# Editing a minibinder against a bacterial DinB family protein

The target is a DinB family protein from bacteria.

Target sequence: MASAADLSANIQNALKGYLDELRLAEQHWERAPVSSGEGEEAWNARQVAEHIAGAATFFGAGIATALGVPGPERRQPQFAAVADAVAGTESAHHALLGVVGGLSEEQIALEFEAPRFGKTTVANLAGIVAFHLTDHAGQLKKLREG

Starting binder: SEEREEARETILLMFQIIRFELIMNEAPEEEIEALEELVEAFEAGTMTAEEREEFARRQRQNGPARDNLAELLDIALA

Co-folded model of the target and the binder:
């Protein structure tokens, strides 16, 4: 059974990898990807960063609401520059980690109904957060190399 | 096999991410239900070529491009 510390460490590790790529995005901040695509495939680095920070507030607010604890508000940030994105992403994930880090083992394992998602747990959602960060870190890398 | 189980876990995580993307974008319930039908076909091991193509379209619309998605599905459904 995963602890709050285990879940937080996994998110922090994924976040570190993501931020490493984000900090390298200044020279191609709004450059379109090499291949055309639809939806998220068509995003430049700025759009990826705004999405990740917004998603962090979505997960933080969602977990907090489901468990009846304080948490962040959902936000959809806009970032003019990489430095703004780094700071905003750190802030959004700090808030999310504050929610997760404050939970007991019972709360982490508790099954609850998430709106429109269905039955889940904090442990499952934390895994999604980490995977989502890792996935988009790869996207930022491709944008840098392309 | 261990490779198959890892592929299945990755695919299921991708389904969950697509679901959260749809929810964050306030997608109609019909889209959530359509996604659930794909999940059921995947879990049953009965995904048709059309369903695999639909999953690929949804993944591209709700996540970054993934190289080798078809290969991953082949491994997971083998």
């Amino acid at each position: 059974m995963a602890s709050a510390a285990d879940l937080s460490a996994n998110i922090q590790n994924a976040l570190k990898g993501y931020l490493d790529e984000l900090r390298l995005a200044e020279q191609h901040w709004e450059r379109a990807p090499v291949s055309s695509g639809e939806g998220e495939e068509a995003w430049n680095a700025r759009q990826v960063a705004e999405h990740i920070a917004g998603a962090a507030t979505f997960f933080g607010a969602g977990i907090a609401t489901a468990l009846g604890v304080p948490g962040p508000e959902r936000r959809q940030p806009q970032f003019a520059a990489v430095a703004d994105a780094v700071a905003g992403t750190e802030s959004a994930h700090h808030a999310l980690l504050g929610v997760v880090g404050g939970l007991s083992e019972e709360q982490i394992a508790l099954e609850f109904e998430a709106p429109r998602f269905g039955k889940t747990t904090v442990a499952n959602l934390a895994g999604i957060v980490a995977f989502h960060l890792t996935d988009h870190a790869g996207q930022l890398k491709k944008l840098r190399e392309g | 096999s261990e490779e198959r189980e890892e592929a299945r876990e990755t695919i299921l995580l991708m389904f969950q991410i697509i679901r959260f993307e749809l929810i964050m974008n306030e997608a109609p319930e019909e889209e959530i239900e359509a996604l659930e039908e794909l999940v059921e076909a995947f879990e049953a091991g009965t995904m048709t070529a059309e369903e695999r193509e639909e999953f690929a379209r949804r993944q591209r619309q709700n996540g970054p491009a993934r190289d080798n998605l078809a290969e991953l599905l082949d491994i997971a459904l083998a």

All structures and outcomes here are computed predictions, untested by experiment.

1. G63L edits the loop after the binder's third helix, where glycine makes a backbone hydrogen bond to the target's E40. I'd call it a winner for predicted binding, and it is kept. Leucine gives up that bond and packs against the target's D135, while the binder's P64 trades D135 for the target's E40 and E41. The added side chain probably helps seat the loop.

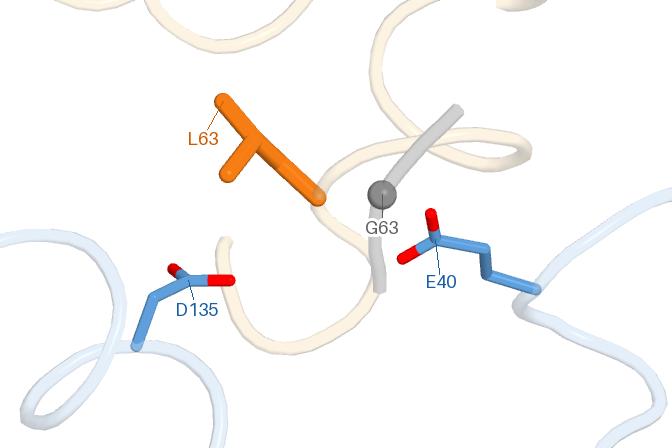
G63L with the target's E40 and D135, showing the old side chain in gray, the new one in orange and target residues in blue. The close-ups each come from a single predicted structure, whose polar contacts are dashed; the discussion ignores those that don't recur across predictions.

2. I17T changes a first-helix residue that rests on the target's I128 and F131. With this edit, the binder is predicted to bind better, so it carries forward. Threonine keeps those contacts and also meets the target's H132. A smaller, partly polar side chain may suit this border between hydrophobic residues and a histidine.

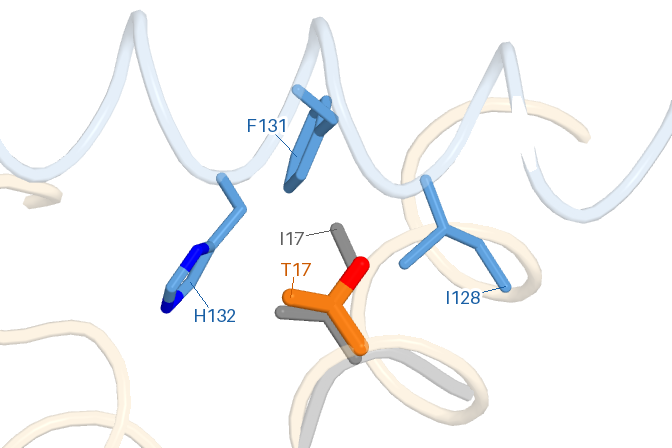
I17T with the target's I128, F131 and H132.

3. F20W enlarges a first-helix ring nestled among the target's F58, F59, F117, L125 and I128. The variant is expected to associate less readily than the best design so far, and is dropped. Tryptophan additionally reaches the target's A114, but the binder's Q16 and I23 lose the target's I128 and F58, respectively. The larger ring seems to lift its neighbors away.

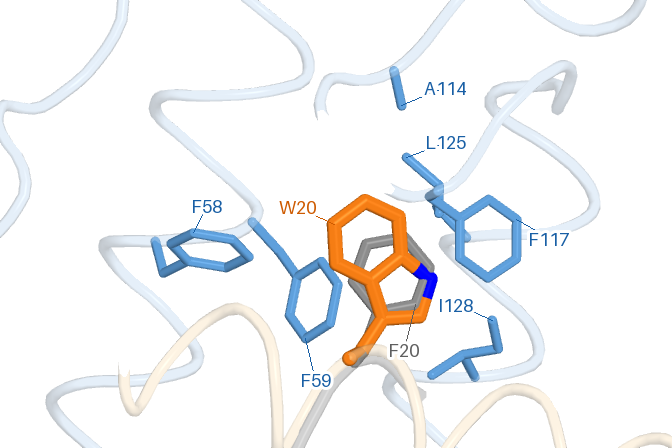
F20W with the target's F58, F59, A114, F117, L125 and I128.

4. R60M+L63A replaces a third-helix arginine lying against the target's E41 and the loop leucine on its D135. I'd call the pair a heavy loser for predicted binding, so it goes. Methionine still meets E41, but alanine only grazes the target's E40 and D135, and the binder's Q16 loses its hydrogen bond to the target's N124. Losing either the leucine's bulk or a positive charge beside glutamate could be responsible.

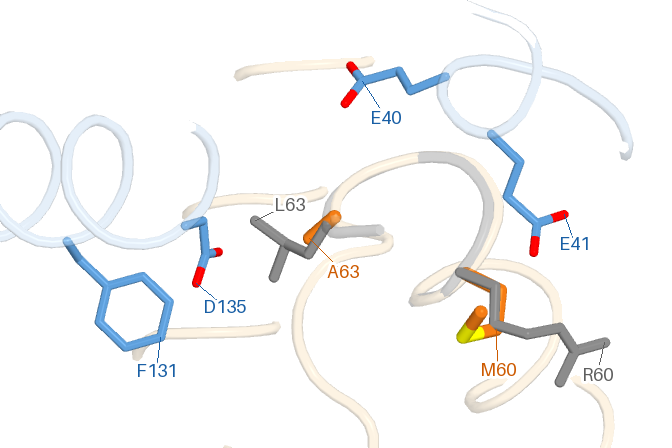
R60M+L63A with the target's E40, E41, F131 and D135.

5. Q61N shortens a third-helix residue that touches the target's E38 and shares a backbone hydrogen bond with its E40. After this edit, the binder should bind about equally well in the prediction, and glutamine stays. Asparagine preserves both interactions, probably because a backbone bond depends little on side-chain length.

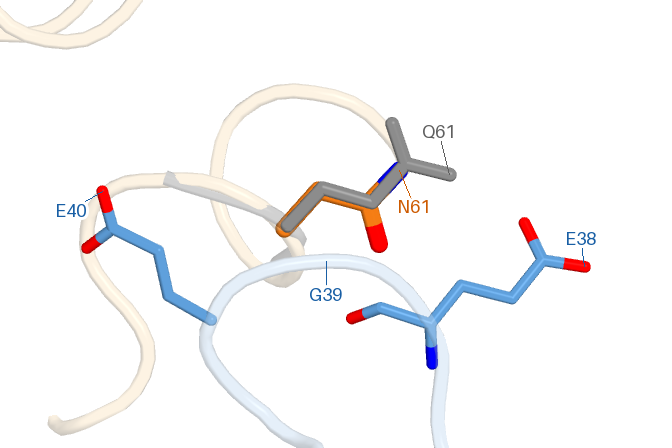
Q61N with the target's E38, G39 and E40.

6. E21Q+M24I alters the first helix. E21 hydrogen-bonds to the target's H51, H132 and H136 near the like-charged E40, while M24 packs against the target's A55 and F58 and bonds to R74 through its backbone. The variant is predicted to associate far less readily, and is discarded. Glutamine keeps the histidine bonds and adds one to E40, whereas isoleucine keeps the packing but loses R74. A branched residue may fit poorly at 24, though neither edit is tested alone.

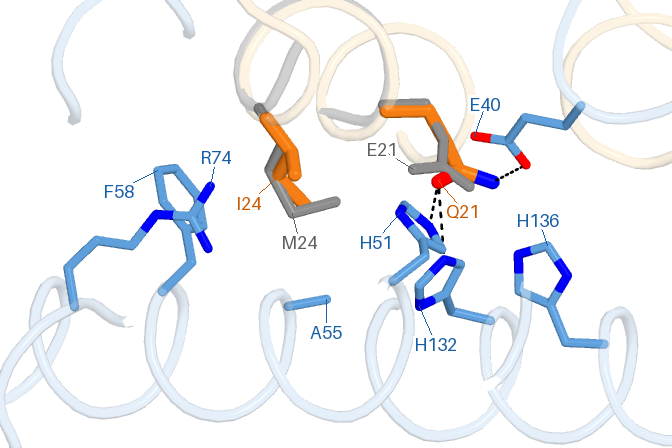
E21Q+M24I with the target's E40, H51, A55, F58, R74, H132 and H136.

7. Q16V+T17K changes first-helix neighbors. Q16 touches the target's F117 and I128 and hydrogen-bonds to N124, while T17 sits on the target's I128, F131 and H132. I'd count this a major loss for predicted binding, and it is dropped. The binder has no reliable modelled placement, so there are no new contacts to interpret. Valine cannot make glutamine's side-chain bond, and lysine may bring too much length and charge to a largely hydrophobic spot.

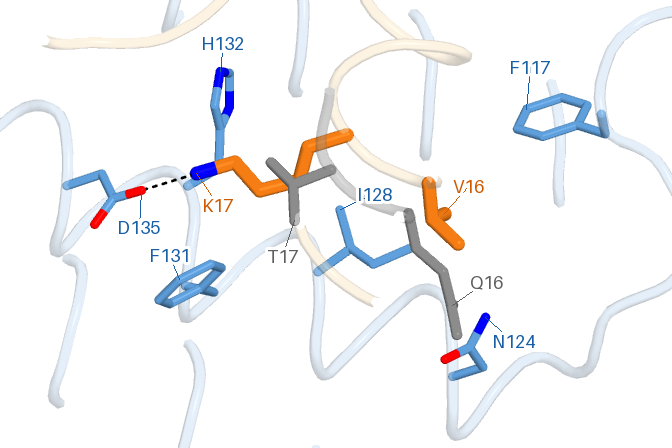
Q16V+T17K with the target's F117, N124, I128, F131, H132 and D135.

8. T17V+R66M swaps that same threonine, along with a loop arginine resting on the target's F131. With both edits, the binder is expected to bind about as well as before, and neither is adopted. Valine keeps threonine's contacts, while methionine stays on F131 and makes a backbone hydrogen bond to the target's D135. Since valine and threonine are similar in shape, size may matter more than the hydroxyl at 17, unless the edits offset each other.

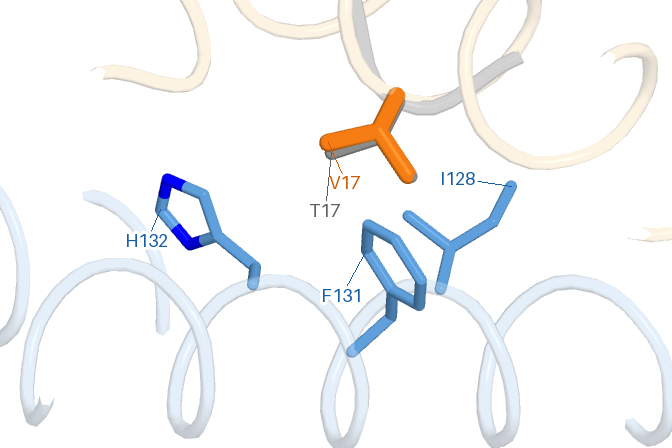
T17V with the target's I128, F131 and H132.

9. R19K+A65G edits the first helix and the loop. R19 lies against the target's F117 and hydrogen-bonds to the backbone of its R116, while A65 touches the target's D135, G138 and Q139 and bonds to K142 through its backbone. The variant is predicted to associate more readily and becomes the best design so far. Lysine stays on F117 and now bonds to that residue's backbone. Glycine sheds alanine's contacts, but it and the binder's R66 make backbone bonds to D135, and the binder's T10 reaches the target's F131. The loop may settle better without a side chain at 65, although the credit could belong to either edit.

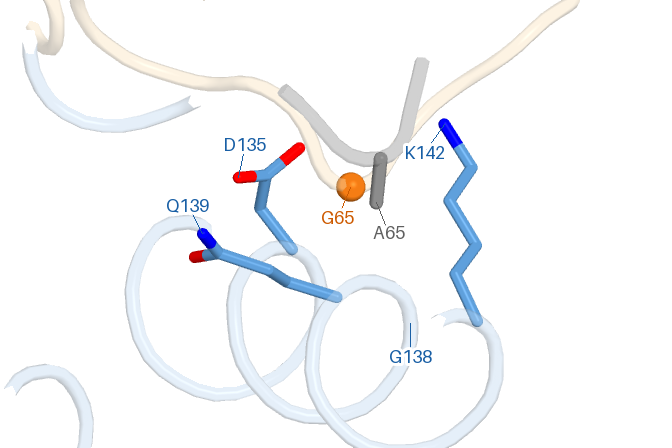
A65G with the target's D135, G138, Q139 and K142.

10. K19V+G65L revisits the lysine on the target's F117 and the glycine bonded to its D135. I'd call this pair a loser for predicted binding, and it is set aside. Valine touches F117 without the hydrogen bond, and leucine adds packing against the target's D135 and G138. Meanwhile the binder's T10, I32 and P64 lose contact with the target's F131, R116 and K142, respectively. Bulk at 65 may shift the binder, and the missing bond at 19 may also cost something.

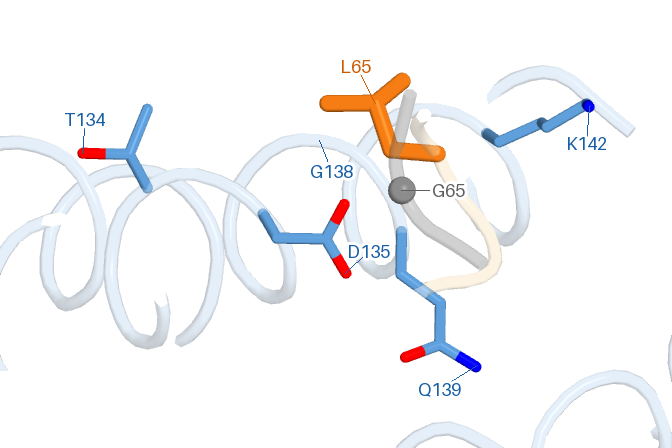
G65L with the target's T134, D135, G138, Q139 and K142.

11. L13V+P64R changes a first-helix leucine on the target's I128 and F131, and a loop proline that touches the target's E40, E41 and Q139 and bonds to K142 through its backbone. If these edits are made, predicted binding is worse, so both are left behind. Valine no longer reaches I128. Arginine gains a backbone bond to the target's D135, but loses E40 and puts positive charge near K142. Lost packing, repulsion and a looser loop are all plausible causes.

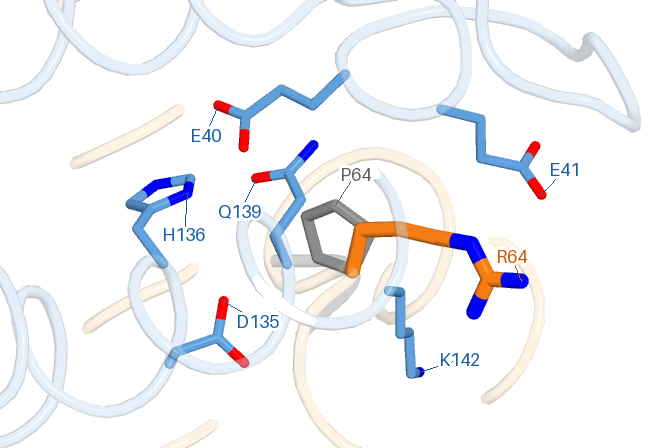
P64R with the target's E40, E41, D135, H136, Q139 and K142.

12. L63Y replaces the loop leucine, which now touches the target's F131 and D135. The variant is predicted to associate much less readily, and leucine stays. Tyrosine extends to the target's H132, while the binder's E21 stops packing against the target's H51. The ring probably crowds the histidine cluster.

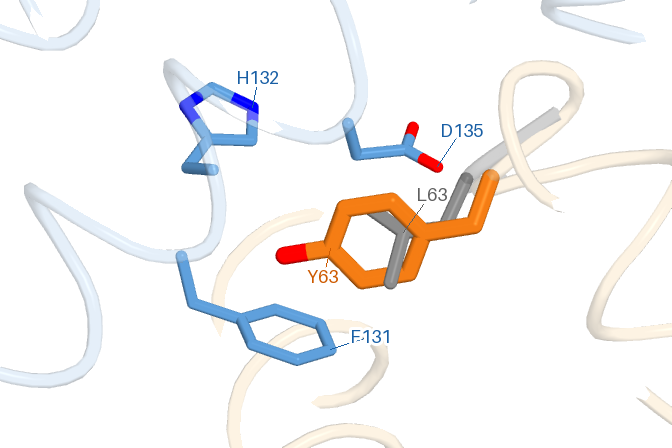
L63Y with the target's F131, H132 and D135.

13. T17F+E29W replaces the threonine on the target's I128, F131 and H132, and a second-helix glutamate that forms a salt bridge with the target's R116. I'd call it a setback for predicted binding, and it is not kept. Phenylalanine loses H132, tryptophan merely brushes R116, and the binder's E21 no longer packs against the target's H51 or H132. Crowding at 17, the broken salt bridge or both could explain this.

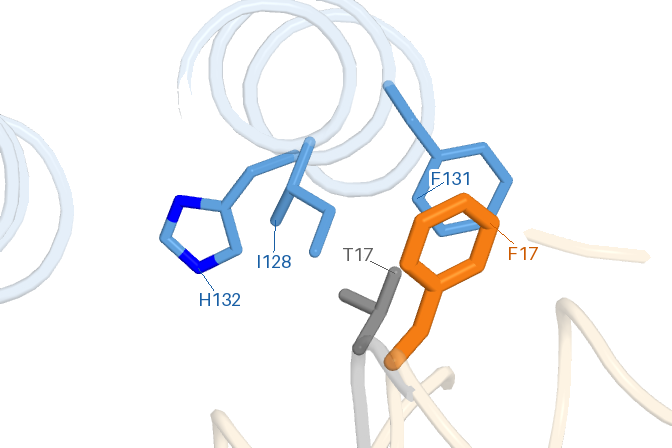
T17F with the target's I128, F131 and H132.

14. G65Q adds a side chain to the loop glycine whose backbone bonds to the target's D135. With it, the binder is expected to bind worse, so glycine remains. Glutamine keeps the bond and packs against the target's D135 and G138. However, the binder's T10 and I32 again leave the target's F131 and R116, and its D67 loses a salt bridge to the target's K142. This echo of G65L suggests that bulk here displaces the binder, whether polar or hydrophobic.

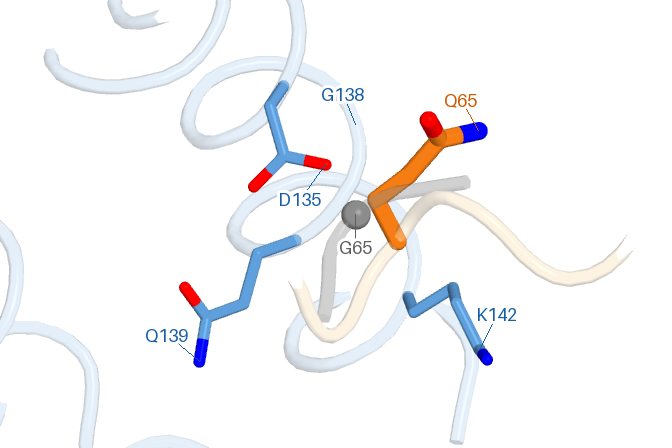
G65Q with the target's D135, G138, Q139 and K142.

15. E21K reverses the charge of the first-helix residue bonded to the target's H51, H132 and H136, close to its E40. The variant is predicted to associate about as readily as the best design so far, and is not adopted. Lysine keeps the histidine bonds and forms a salt bridge with E40, but the binder's T17, I23 and I32 lose the target's F131, F58 and R116, respectively. Better charge pairing may be cancelled by poorer packing.

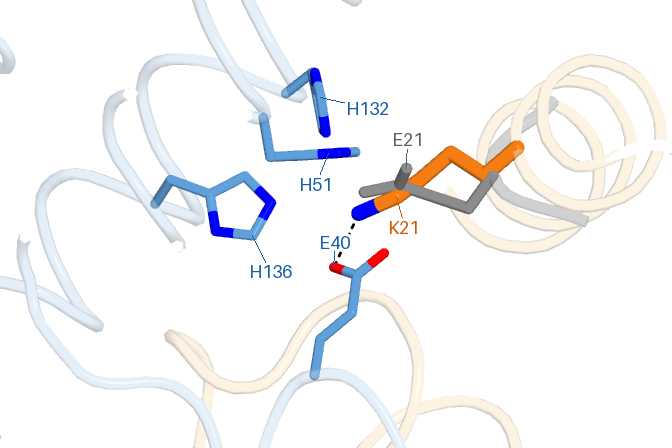
E21K with the target's E40, H51, H132 and H136.

16. A27S sits in the loop after the first helix, where alanine's backbone hydrogen-bonds to the target's R116. I'd call it neutral for predicted binding, and alanine stays. Serine makes the same bond, and its hydroxyl apparently finds nothing to add.

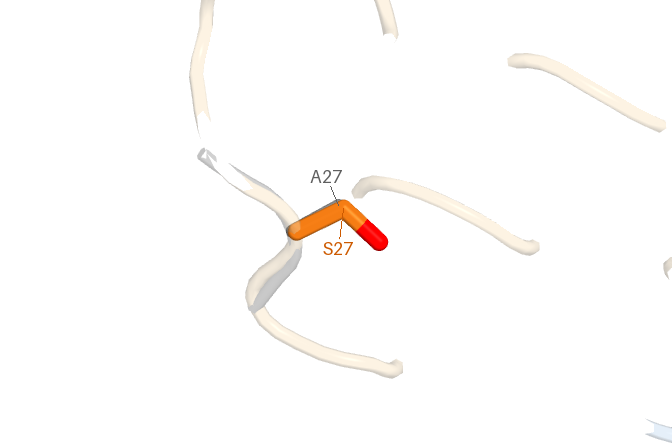
A27S, with no target residue near enough to be drawn.

17. Q16L+L63V changes the first-helix glutamine that touches the target's F117 and I128 and bonds to N124, plus the loop leucine on the target's F131 and D135. With these edits, the binder is predicted to bind worse, and they are dropped. Leucine at 16 keeps the packing but cannot bond to N124. Valine at 63 falls short of F131, and the binder's T10 and T17 lose the target's F131 and I128, respectively. Either edit could account for the decline.

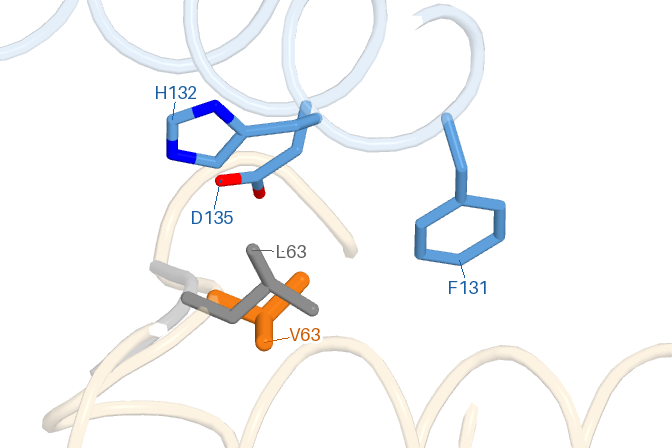
L63V with the target's F131, H132 and D135.

The best design overall is variant 9, which carries I17T+R19K+G63L+A65G. It has a confidently modelled interface and is predicted to bind far better than the starting binder.

Final binder: SEEREEARETILLMFQTIKFELIMNEAPEEEIEALEELVEAFEAGTMTAEEREEFARRQRQNLPGRDNLAELLDIALA

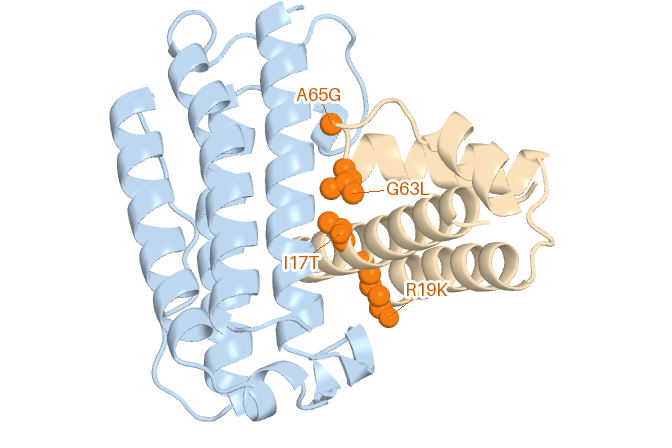
The whole final complex, with the target in pale blue, the binder in pale orange and side chains that differ from the start as orange spheres.

For this target, the predictions favor a binder whose first helix fits closely against the hydrophobic surface around the target's F58, F117, I128 and F131. The binder's F20 sits at the center, where phenylalanine does better than tryptophan, supported by L13, M14, I23 and M24. Position 17 appears to need something small, such as threonine or valine. Polar contacts surround this core: the binder's Q16 bonds to the target's N124, K19 to the backbone of its F117, and E29 pairs with its R116. Either glutamate or lysine at binder position 21 can engage the target's histidines.

At the binder's later loop, the predictions favor medium-sized leucine at 63 and glycine at 65, both against the target's D135. The binder's R60, P64 and D67 hold onto the target's E41, Q139 and K142, respectively. Avoid tyrosine at 63 and bulk at 65. Be wary, too, of large residues at 17, shorter ones at 13 or 63, isoleucine at 24 and removing the polar contacts, though that evidence comes from paired edits. An extra local contact often comes at the price of others across the interface.